Binder edits against the FAD-binding domain of UDP-N-acetylenolpyruvoylglucosamine reductase

A loop leucine of the target lies against two helices of a 63-residue minibinder. The target is the FAD-binding PCMH-type domain of UDP-N-acetylenolpyruvoylglucosamine reductase from Polynucleobacter asymbioticus. All structures and binding effects here are computed estimates, not measurements.

Target: FDASAELAYEITSAEQIPEVMESIAAQKLSWRVLGGGSNVILPKVLPGATLLMNITGAEITSSNQEHSLVAVGGGVNWHDFVLWSLDNDLPGLENLALIPGTVGAAPIQNIGAYGIEVADYIDSIEAFDAHTDSFVTLPKSACHFAYRDSYFKQHPHRFIVTKVVFKLPKQ

Starting binder: MLTLEEKVEQAMKMMEEVLKRKGGEYTEDFLEQMLDNFFDWYGDNDDEEYEKAKEEIIKRFRR

Co-folded model of the target and the binder:
Amino acid sequence: FDASAELAYEITSAEQIPEVMESIAAQKLSWRVLGGGSNVILPKVLPGATLLMNITGAEITSSNQEHSLVAVGGGVNWHDFVLWSLDNDLPGLENLALIPGTVGAAPIQNIGAYGIEVADYIDSIEAFDAHTDSFVTLPKSACHFAYRDSYFKQHPHRFIVTKVVFKLPKQ
Amino acid sequence: MLTLEEKVEQAMKMMEEVLKRKGGEYTEDFLEQMLDNFFDWYGDNDDEEYEKAKEEIIKRFRR
């Protein structure tokens, strides 16, 4: 296969992923996930398949006196999510503001600054496991977060993060 | 690829968005944190030019 075709798949819902991954496997293509974004400059020839992660949404799914659980689509811009959290009176993430990328990318490298890491605010992560062709939900303890590292980073080309559930303190 | 001037303008806009929502008082340490978040992930941490740009941005946010 001498011609590198630039293939891009826009992922706007998790339900698209099994069929997309089946097509990629049938074509024997390598693949990668890129955060959605009008500001991403793609090279004209990007070999294999590119999944553009555009699953959106941010929703408070439960709340008590101490914290809220917030389910956020993997394609949400990280900085925009930080702004959203402040608009909803959920402090803590402002120290991680201005970091580039998406919500789905943030846990992979366990983004952080000055003794604060995104892992400090994660409850669980929903992902597609390309090795089992199934969706998984990993609790924080299963993500093996460390300095600029995670289970997802340790297993490249395996997981597609679709949603991150944050545990954010109230007020 | 963004020029240094474009990166400065983007960083200032994003900082203003945070400060508007945070409200109240902020420290120079918090401003430096936001700029480090921006430039450390986008740019070269050892570049003296970027450090001068960060200093100039902080001066613009001083009260």
């Amino acid at each position: 296969f001498d011609a590198s075709a630039e293939l891009a798949y826009e992922i706007t819902s998790a339900e698209q992923i099994p069929e997309v991954m089946e097509s990629i496997a049938a074509q024997k293509l390598s693949w990668r996930v890129l955060g959605g974004g009008s500001n991403v400059i793609l090279p004209k020839v990007l070999p294999g398949a590119t999944l553009l992660m555009n699953i959106t949404g941010a929703e408070i799914t439960s709340s008590n006196q101490e914290h809220s659980l917030v389910a956020v689509g993997g394609g949400v811009n990280w900085h925009d999510f930080v702004l959203w959290s402040l608009d909803n009176d959920l402090p803590g993430l402002e120290n991680l503001a201005l970091i580039p990328g998406t919500v789905g990318a943030a846990p992979i490298q366990n983004i952080g600054a000055y003794g604060i890491e995104v892992a400090d605010y994660i409850d669980s992560i929903e992902a597609f496991d390309a090795h089992t062709d199934s969706f998984v939900t990993l609790p924080k303890s299963a993500c093996h977060f460390a300095y600029r590292d995670s289970y997802f980073k340790q297993h490249p080309h395996r997981f597609i993060v679709t949603k991150v559930v944050f545990k954010l303190p109230k007020q | 690829m963004l020029t240094l001037e474009e990166k400065v303008e983007q960083a200032m806009k994003m900082m203003e968005e945070v400060l508007k929502r945070k409200g109240g008082e902020y420290t120079e340490d918090f401003l430096e944190q936001m700029l480090d978040n921006f430039f450390d992930w986008y740019g070269d941490n050892d570049d003296e030019e970027y450090e001068k740009a960060k200093e100039e941005i902080i001066k613009r946010f001083r009260r």

That leucine is Leu98. Below, residues numbered 79 or higher are the target's, and all others are the binder's unless stated. Each mutant is built on and compared with the current lead, initially the starting binder.

M14L+M34Y+W41T replaces Met14 in helix 1, which touches His79 and Leu98, and two helix 2 residues: Met34, against Leu98, and Trp41, against Ile99, Pro100, Ile111 and Arg148. The mutant is predicted to bind far worse. No reliable binding arrangement emerges, so the cause is unresolved.

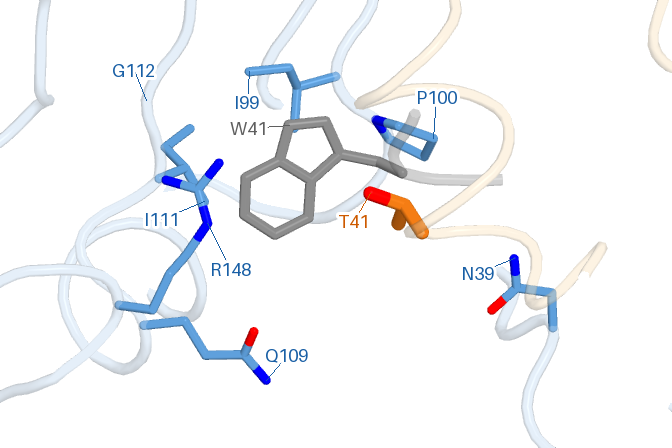
W41T near target Ile99, Pro100 and Ile111, with the old side chain gray, the new one orange and target residues blue. Dashes in these pictures mark polar contacts in a single prediction; the description keeps to bonds found in a majority of the models.

In M15L+Q33R+M34R, the original methionines both contact Leu98, and Gln33 rests on Tyr114. Predicted binding is essentially unchanged. Arg33 stays on Tyr114 and Arg34 hydrogen-bonds to the Asn95 backbone, but Leu15 only grazes Leu98 and Phe30 leaves Glu94. Gains and losses may cancel.

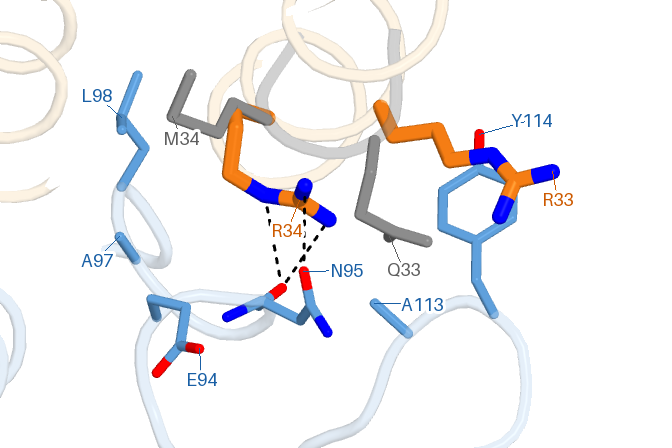
M34R and Q33R near target Asn95, Leu98 and Tyr114.

M1I+N37I+Y42K alters Met1, which has no steady partner, Tyr42, which lies on Pro100, and Asn37, which hydrogen-bonds to the backbone of Asn95 and Ala97 and touches Leu98 and Ile99. It is predicted to destabilize the complex greatly. Ile37 meets Ile99 and Ala113 without hydrogen bonds, Lys42 disengages, and Met15 leaves Leu98. The combined losses probably loosen the hold on this loop.

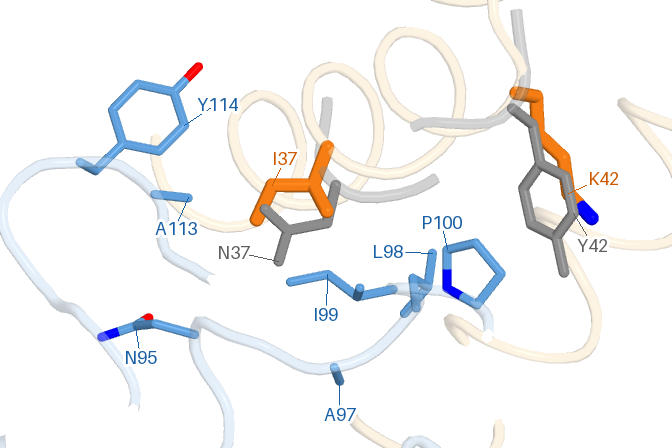
N37I and Y42K near target Asn95, Ala97 and Pro100.

M14Y+D36M+W41F changes Met14 and Trp41 along with Asp36, a hydrogen-bond partner of Tyr114. Worse binding is predicted. Tyr14 retains His79 and Leu98, but Met36 merely rests on Tyr114, and the smaller Phe41 misses Ile111 and Arg148. Either loss could contribute.

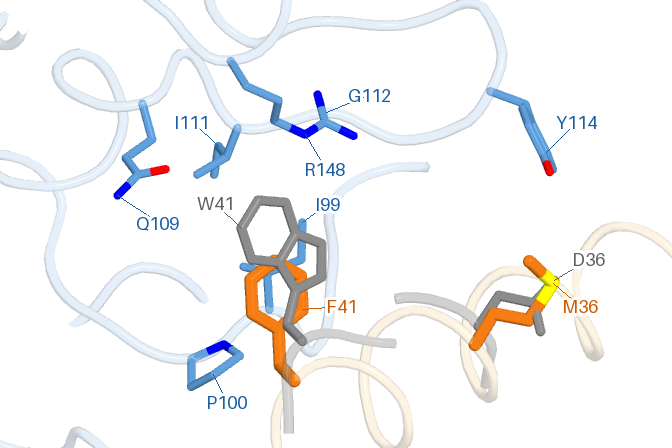
W41F and D36M near target Pro100, Ile111 and Tyr114.

E17D+N37Y+F38L edits Asn37, its neighbor Phe38 on Leu98, and Glu17, which hydrogen-bonds to His79 and touches Leu83. The complex is predicted to be strongly destabilized. The binder finds no dependable placement. A bulky tyrosine might crowd the loop, though the other edits could equally be responsible.

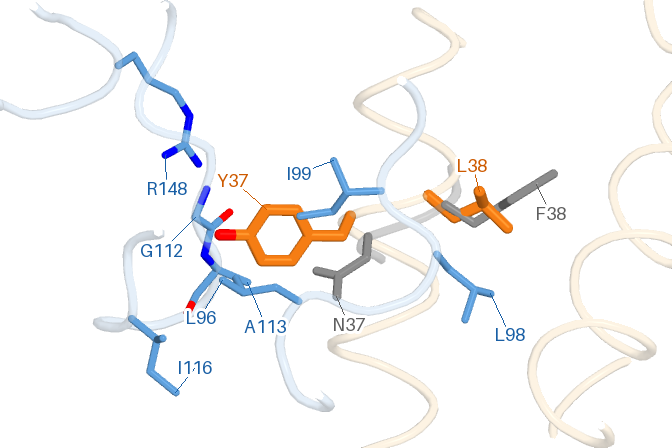
N37Y and F38L, overlaid on the earlier design's pose, near target Leu96, Leu98 and Ile99.

F30Y+F38Y+Y42E replaces the helix 2 rings that contact Glu94, Leu98 and Pro100, respectively. The mutant is predicted to bind about as well as the current lead. Tyr38 keeps Leu98, and a hydrogen bond from Tyr30 to the Glu94 backbone may offset Glu42's departure from Pro100.

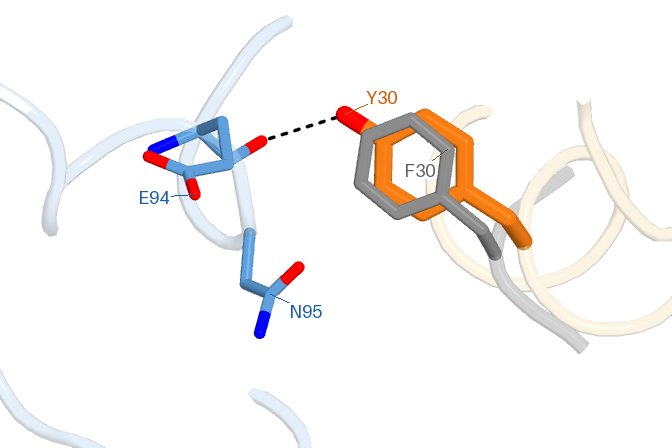
F30Y near target Glu94 and Asn95.

A11F+E17Q+R21Q concerns helix 1, where Ala11 skims Leu98, Glu17 bonds to His79, and Arg21 lies along Leu83 and Leu86 and forms a salt bridge with Asp87. It is predicted to bind worse. Phe11 reaches Leu98 and Gln17 keeps its bond, but neutral Gln21 loses the salt bridge and Leu83, a plausible cost. Met15 and Phe30 also lose their partners.

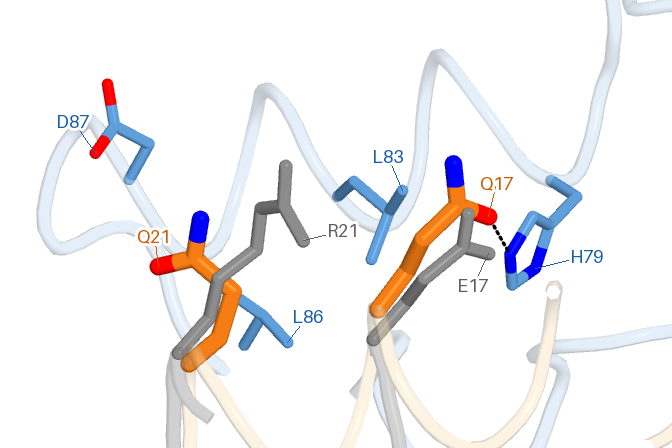
R21Q and E17Q near target His79, Leu83 and Asp87.

M14Y+W41L+Y42D changes Met14, on His79 and Leu98, and both rings that cover Pro100. The edits are predicted to destabilize the complex. Tyr14 keeps its partners, but neither Leu41 nor Asp42 holds the target, and Met15 leaves Leu98. Uncovering this nonpolar surface is a likely penalty.

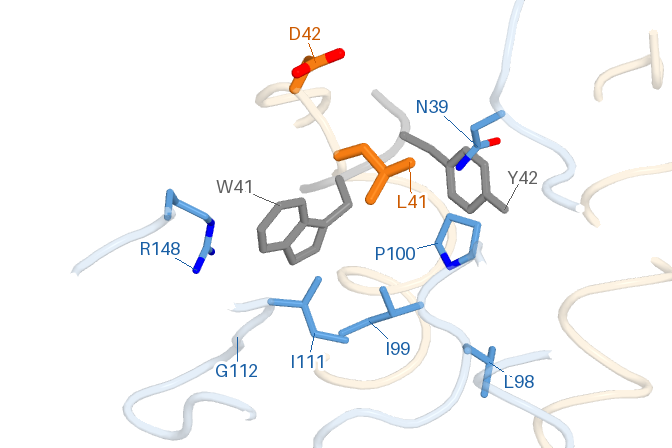
W41L and Y42D near target Ile99, Pro100 and Ile111.

A11K+M14L+E17D edits the helix 1 residues facing Leu98 and His79. Much worse binding is predicted. Leu14 keeps both partners and Trp41 gains a bond to the Gly112 backbone, but Lys11 makes no lasting contact and Asn37 slips off Leu98. Asp17 loses the His79 hydrogen bond, probably because it is shorter than glutamate or glutamine.

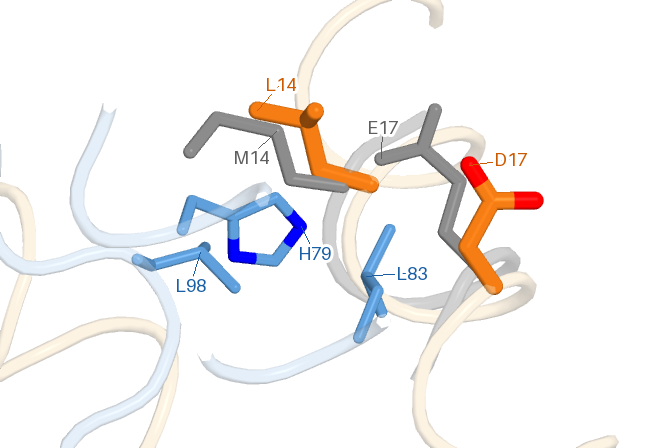
M14L and E17D near target His79, Leu83 and Leu98.

N37I+W41L+Y42V replaces backbone-bonding Asn37 and the rings on Pro100. Predicted stability hardly changes. Ile37 meets Leu96, Gly112 and Ala113, while Leu41 and Val42 both cover Pro100. Gln33 gains a hydrogen bond to Asn95, and Asp40 a salt bridge with Arg148. These contacts apparently compensate, so Asn37 is replaceable in some settings.

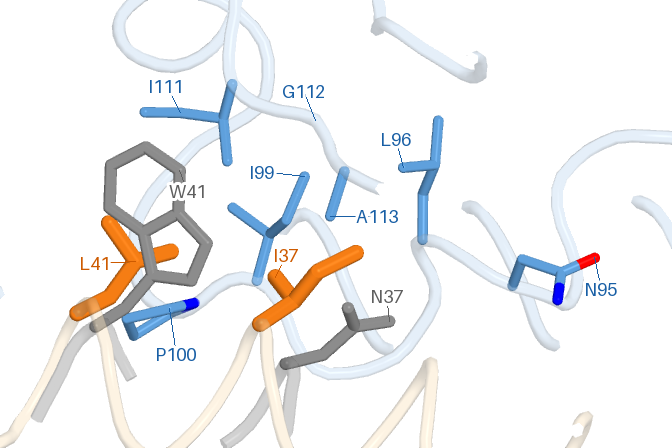
N37I and W41L near target Leu96, Pro100 and Ala113.

L2M+Q33R+M34R changes Leu2, which has no steady target contact, Gln33 on Tyr114, and Met34 on Leu98. This mutant is predicted to bind better and becomes the current lead. Arg33 rests on Tyr114, and Arg34 bonds to the Asn95 backbone while also touching Leu98. Val18 gains Ala97, although Phe30 loses Glu94 and Trp41 loses Ile99 and Ile111. The same arginines gave no gain alongside M15L, so keeping Met15 may matter, but L2M cannot be ruled out.

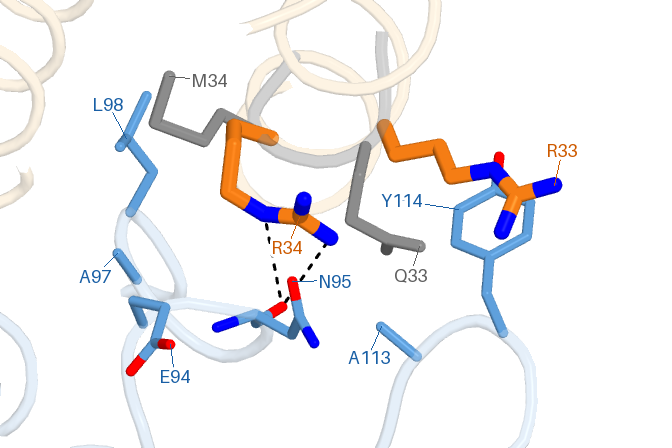
M34R and Q33R near target Asn95, Leu98 and Tyr114.

R21K+N37L+F38Y edits the Asp87 salt-bridge partner, the backbone-bonding asparagine and a ring on Leu98. A large destabilization is predicted. Lys21 and Tyr38 preserve their contacts, whereas Leu37 touches Leu96, Ile99 and Ala113 without hydrogen bonds. The likeliest explanation is that no new polar contacts make up for them here.

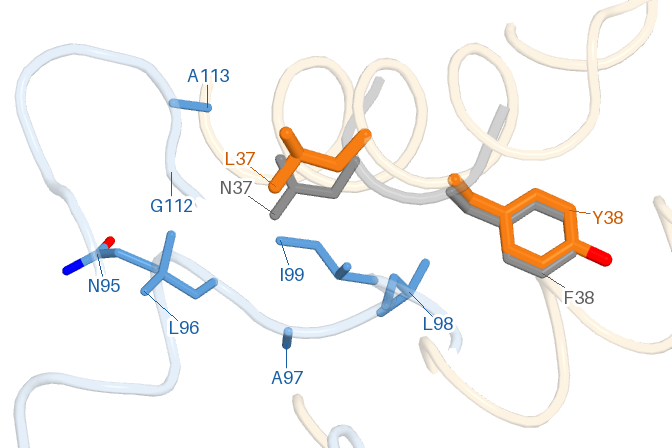
N37L and F38Y near target Asn95, Ala97 and Leu98.

R21E+R34H+F38Y replaces the arginines paired with Asp87 and Asn95, plus Phe38 on Leu98. It is predicted to bind much worse. His34 bonds to the Glu94 backbone instead, and Tyr38 spans Leu98 and Pro100. Glu21 now faces Asp87 and Glu17 lies near Asp80, suggesting repulsion between like charges.

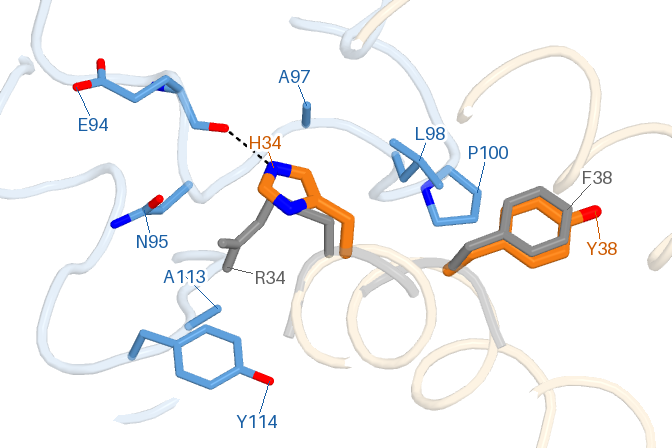
R34H and F38Y near target Glu94, Asn95 and Leu98.

L31M+W41Y+E51K alters Trp41, now resting on Pro100, and two residues without steady target contacts, Leu31 in helix 2 and Glu51 in helix 3. It is predicted to stabilize the complex and is carried forward as the current lead. Tyr41 stays on Pro100 and Tyr42 regains it, while Met31 and Lys51 remain unengaged. Fuller coverage of the proline may help, but the contacts explain little.

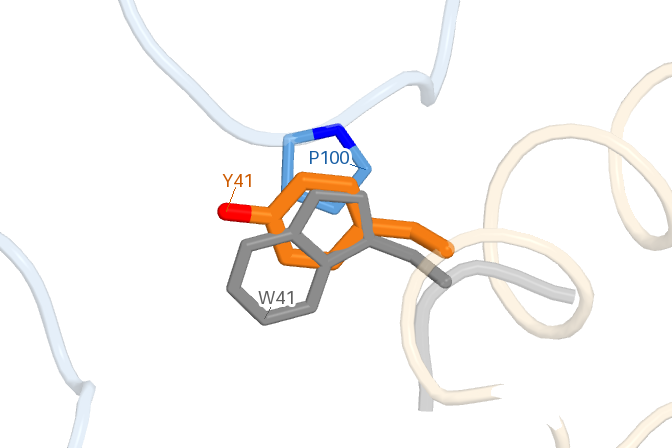
W41Y beside target Pro100.

R21M+L35Y+D36N changes Arg21, paired with Asp87, Leu35, at the fringe of Leu98, and Asp36, bonded to Tyr114. The predicted complex is far less stable. Tyr35 reaches Leu98 and Asn36 keeps the hydrogen bond, but Val18 leaves Ala97. Met21 retains arginine's neighbors without the salt bridge, suggesting that the charge matters.

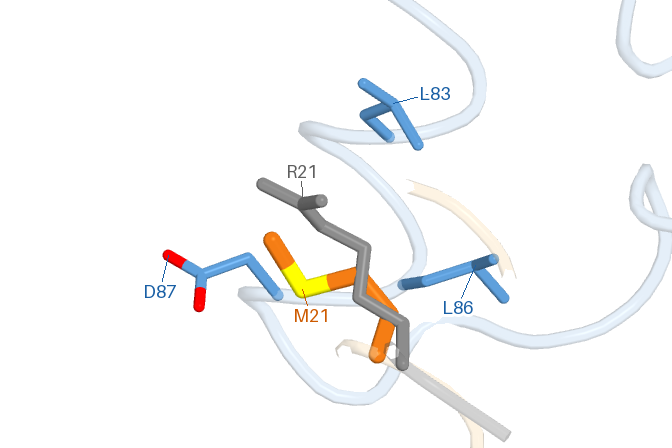
R21M near target Leu83, Leu86 and Asp87.

M14Q+R34Q+K52E edits noncontacting Lys52 and two residues on Leu98: Met14, whose backbone also bonds to His79, and Arg34, which bonds to Asn95 and its backbone. The mutant is predicted to bind far worse. Both glutamines touch Leu98, but those hydrogen bonds vanish, Met15 leaves Leu98 and Phe38 leaves Pro100. Glu52 stays unengaged. Weaker polar anchoring and packing probably both contribute.

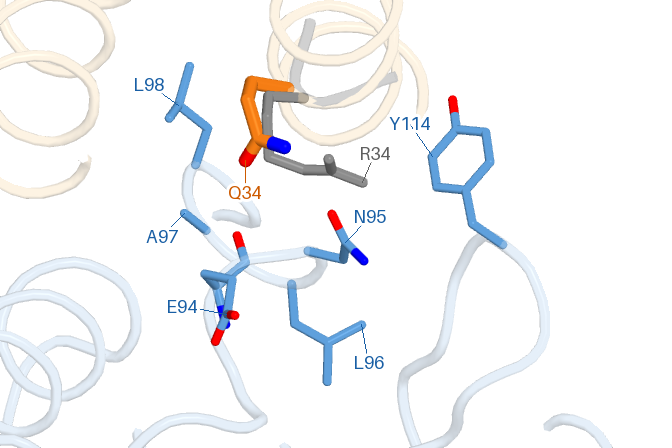
R34Q near target Asn95 and Leu98.

The best design overall carries L2M+L31M+Q33R+M34R+W41Y+E51K. It is predicted to bind better than the starting binder, with a confidently modelled interface.

Final binder: MMTLEEKVEQAMKMMEEVLKRKGGEYTEDFMERRLDNFFDYYGDNDDEEYKKAKEEIIKRFRR

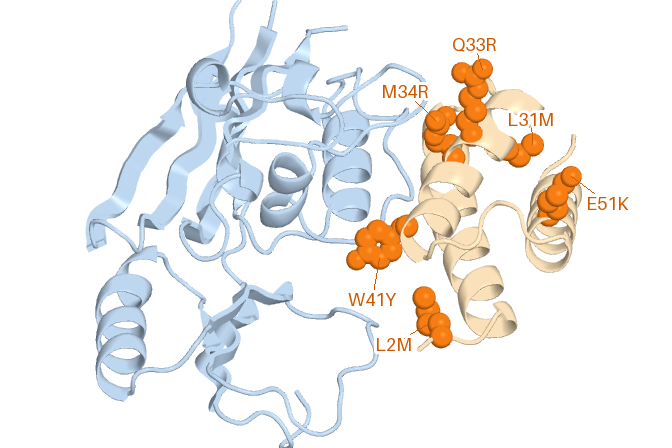
The whole final complex, with the target pale blue, the binder pale orange and the side chains that differ from the start as orange spheres.

No edit is tested alone, so the preferences of individual positions are inferred. The predictions favor nonpolar cover for Leu98 from Met14, Met15 and Phe38, and for Pro100 from positions 41 and 42, where the best design has tyrosines. They favor hydrogen-bond donors along the target loop, with Arg34 reaching Asn95 and Asn37 reaching the backbone of Asn95 and Ala97, while Arg33 and Asp36 meet Tyr114. Against the target helix, they favor a polar residue at 17 long enough to bond to His79, and a long, positive residue at 21 opposite Asp87. They disfavor a neutral or acidic residue at 21, aspartate at 17, leaving Pro100 bare, and giving up the loop's hydrogen bonds without compensating contacts.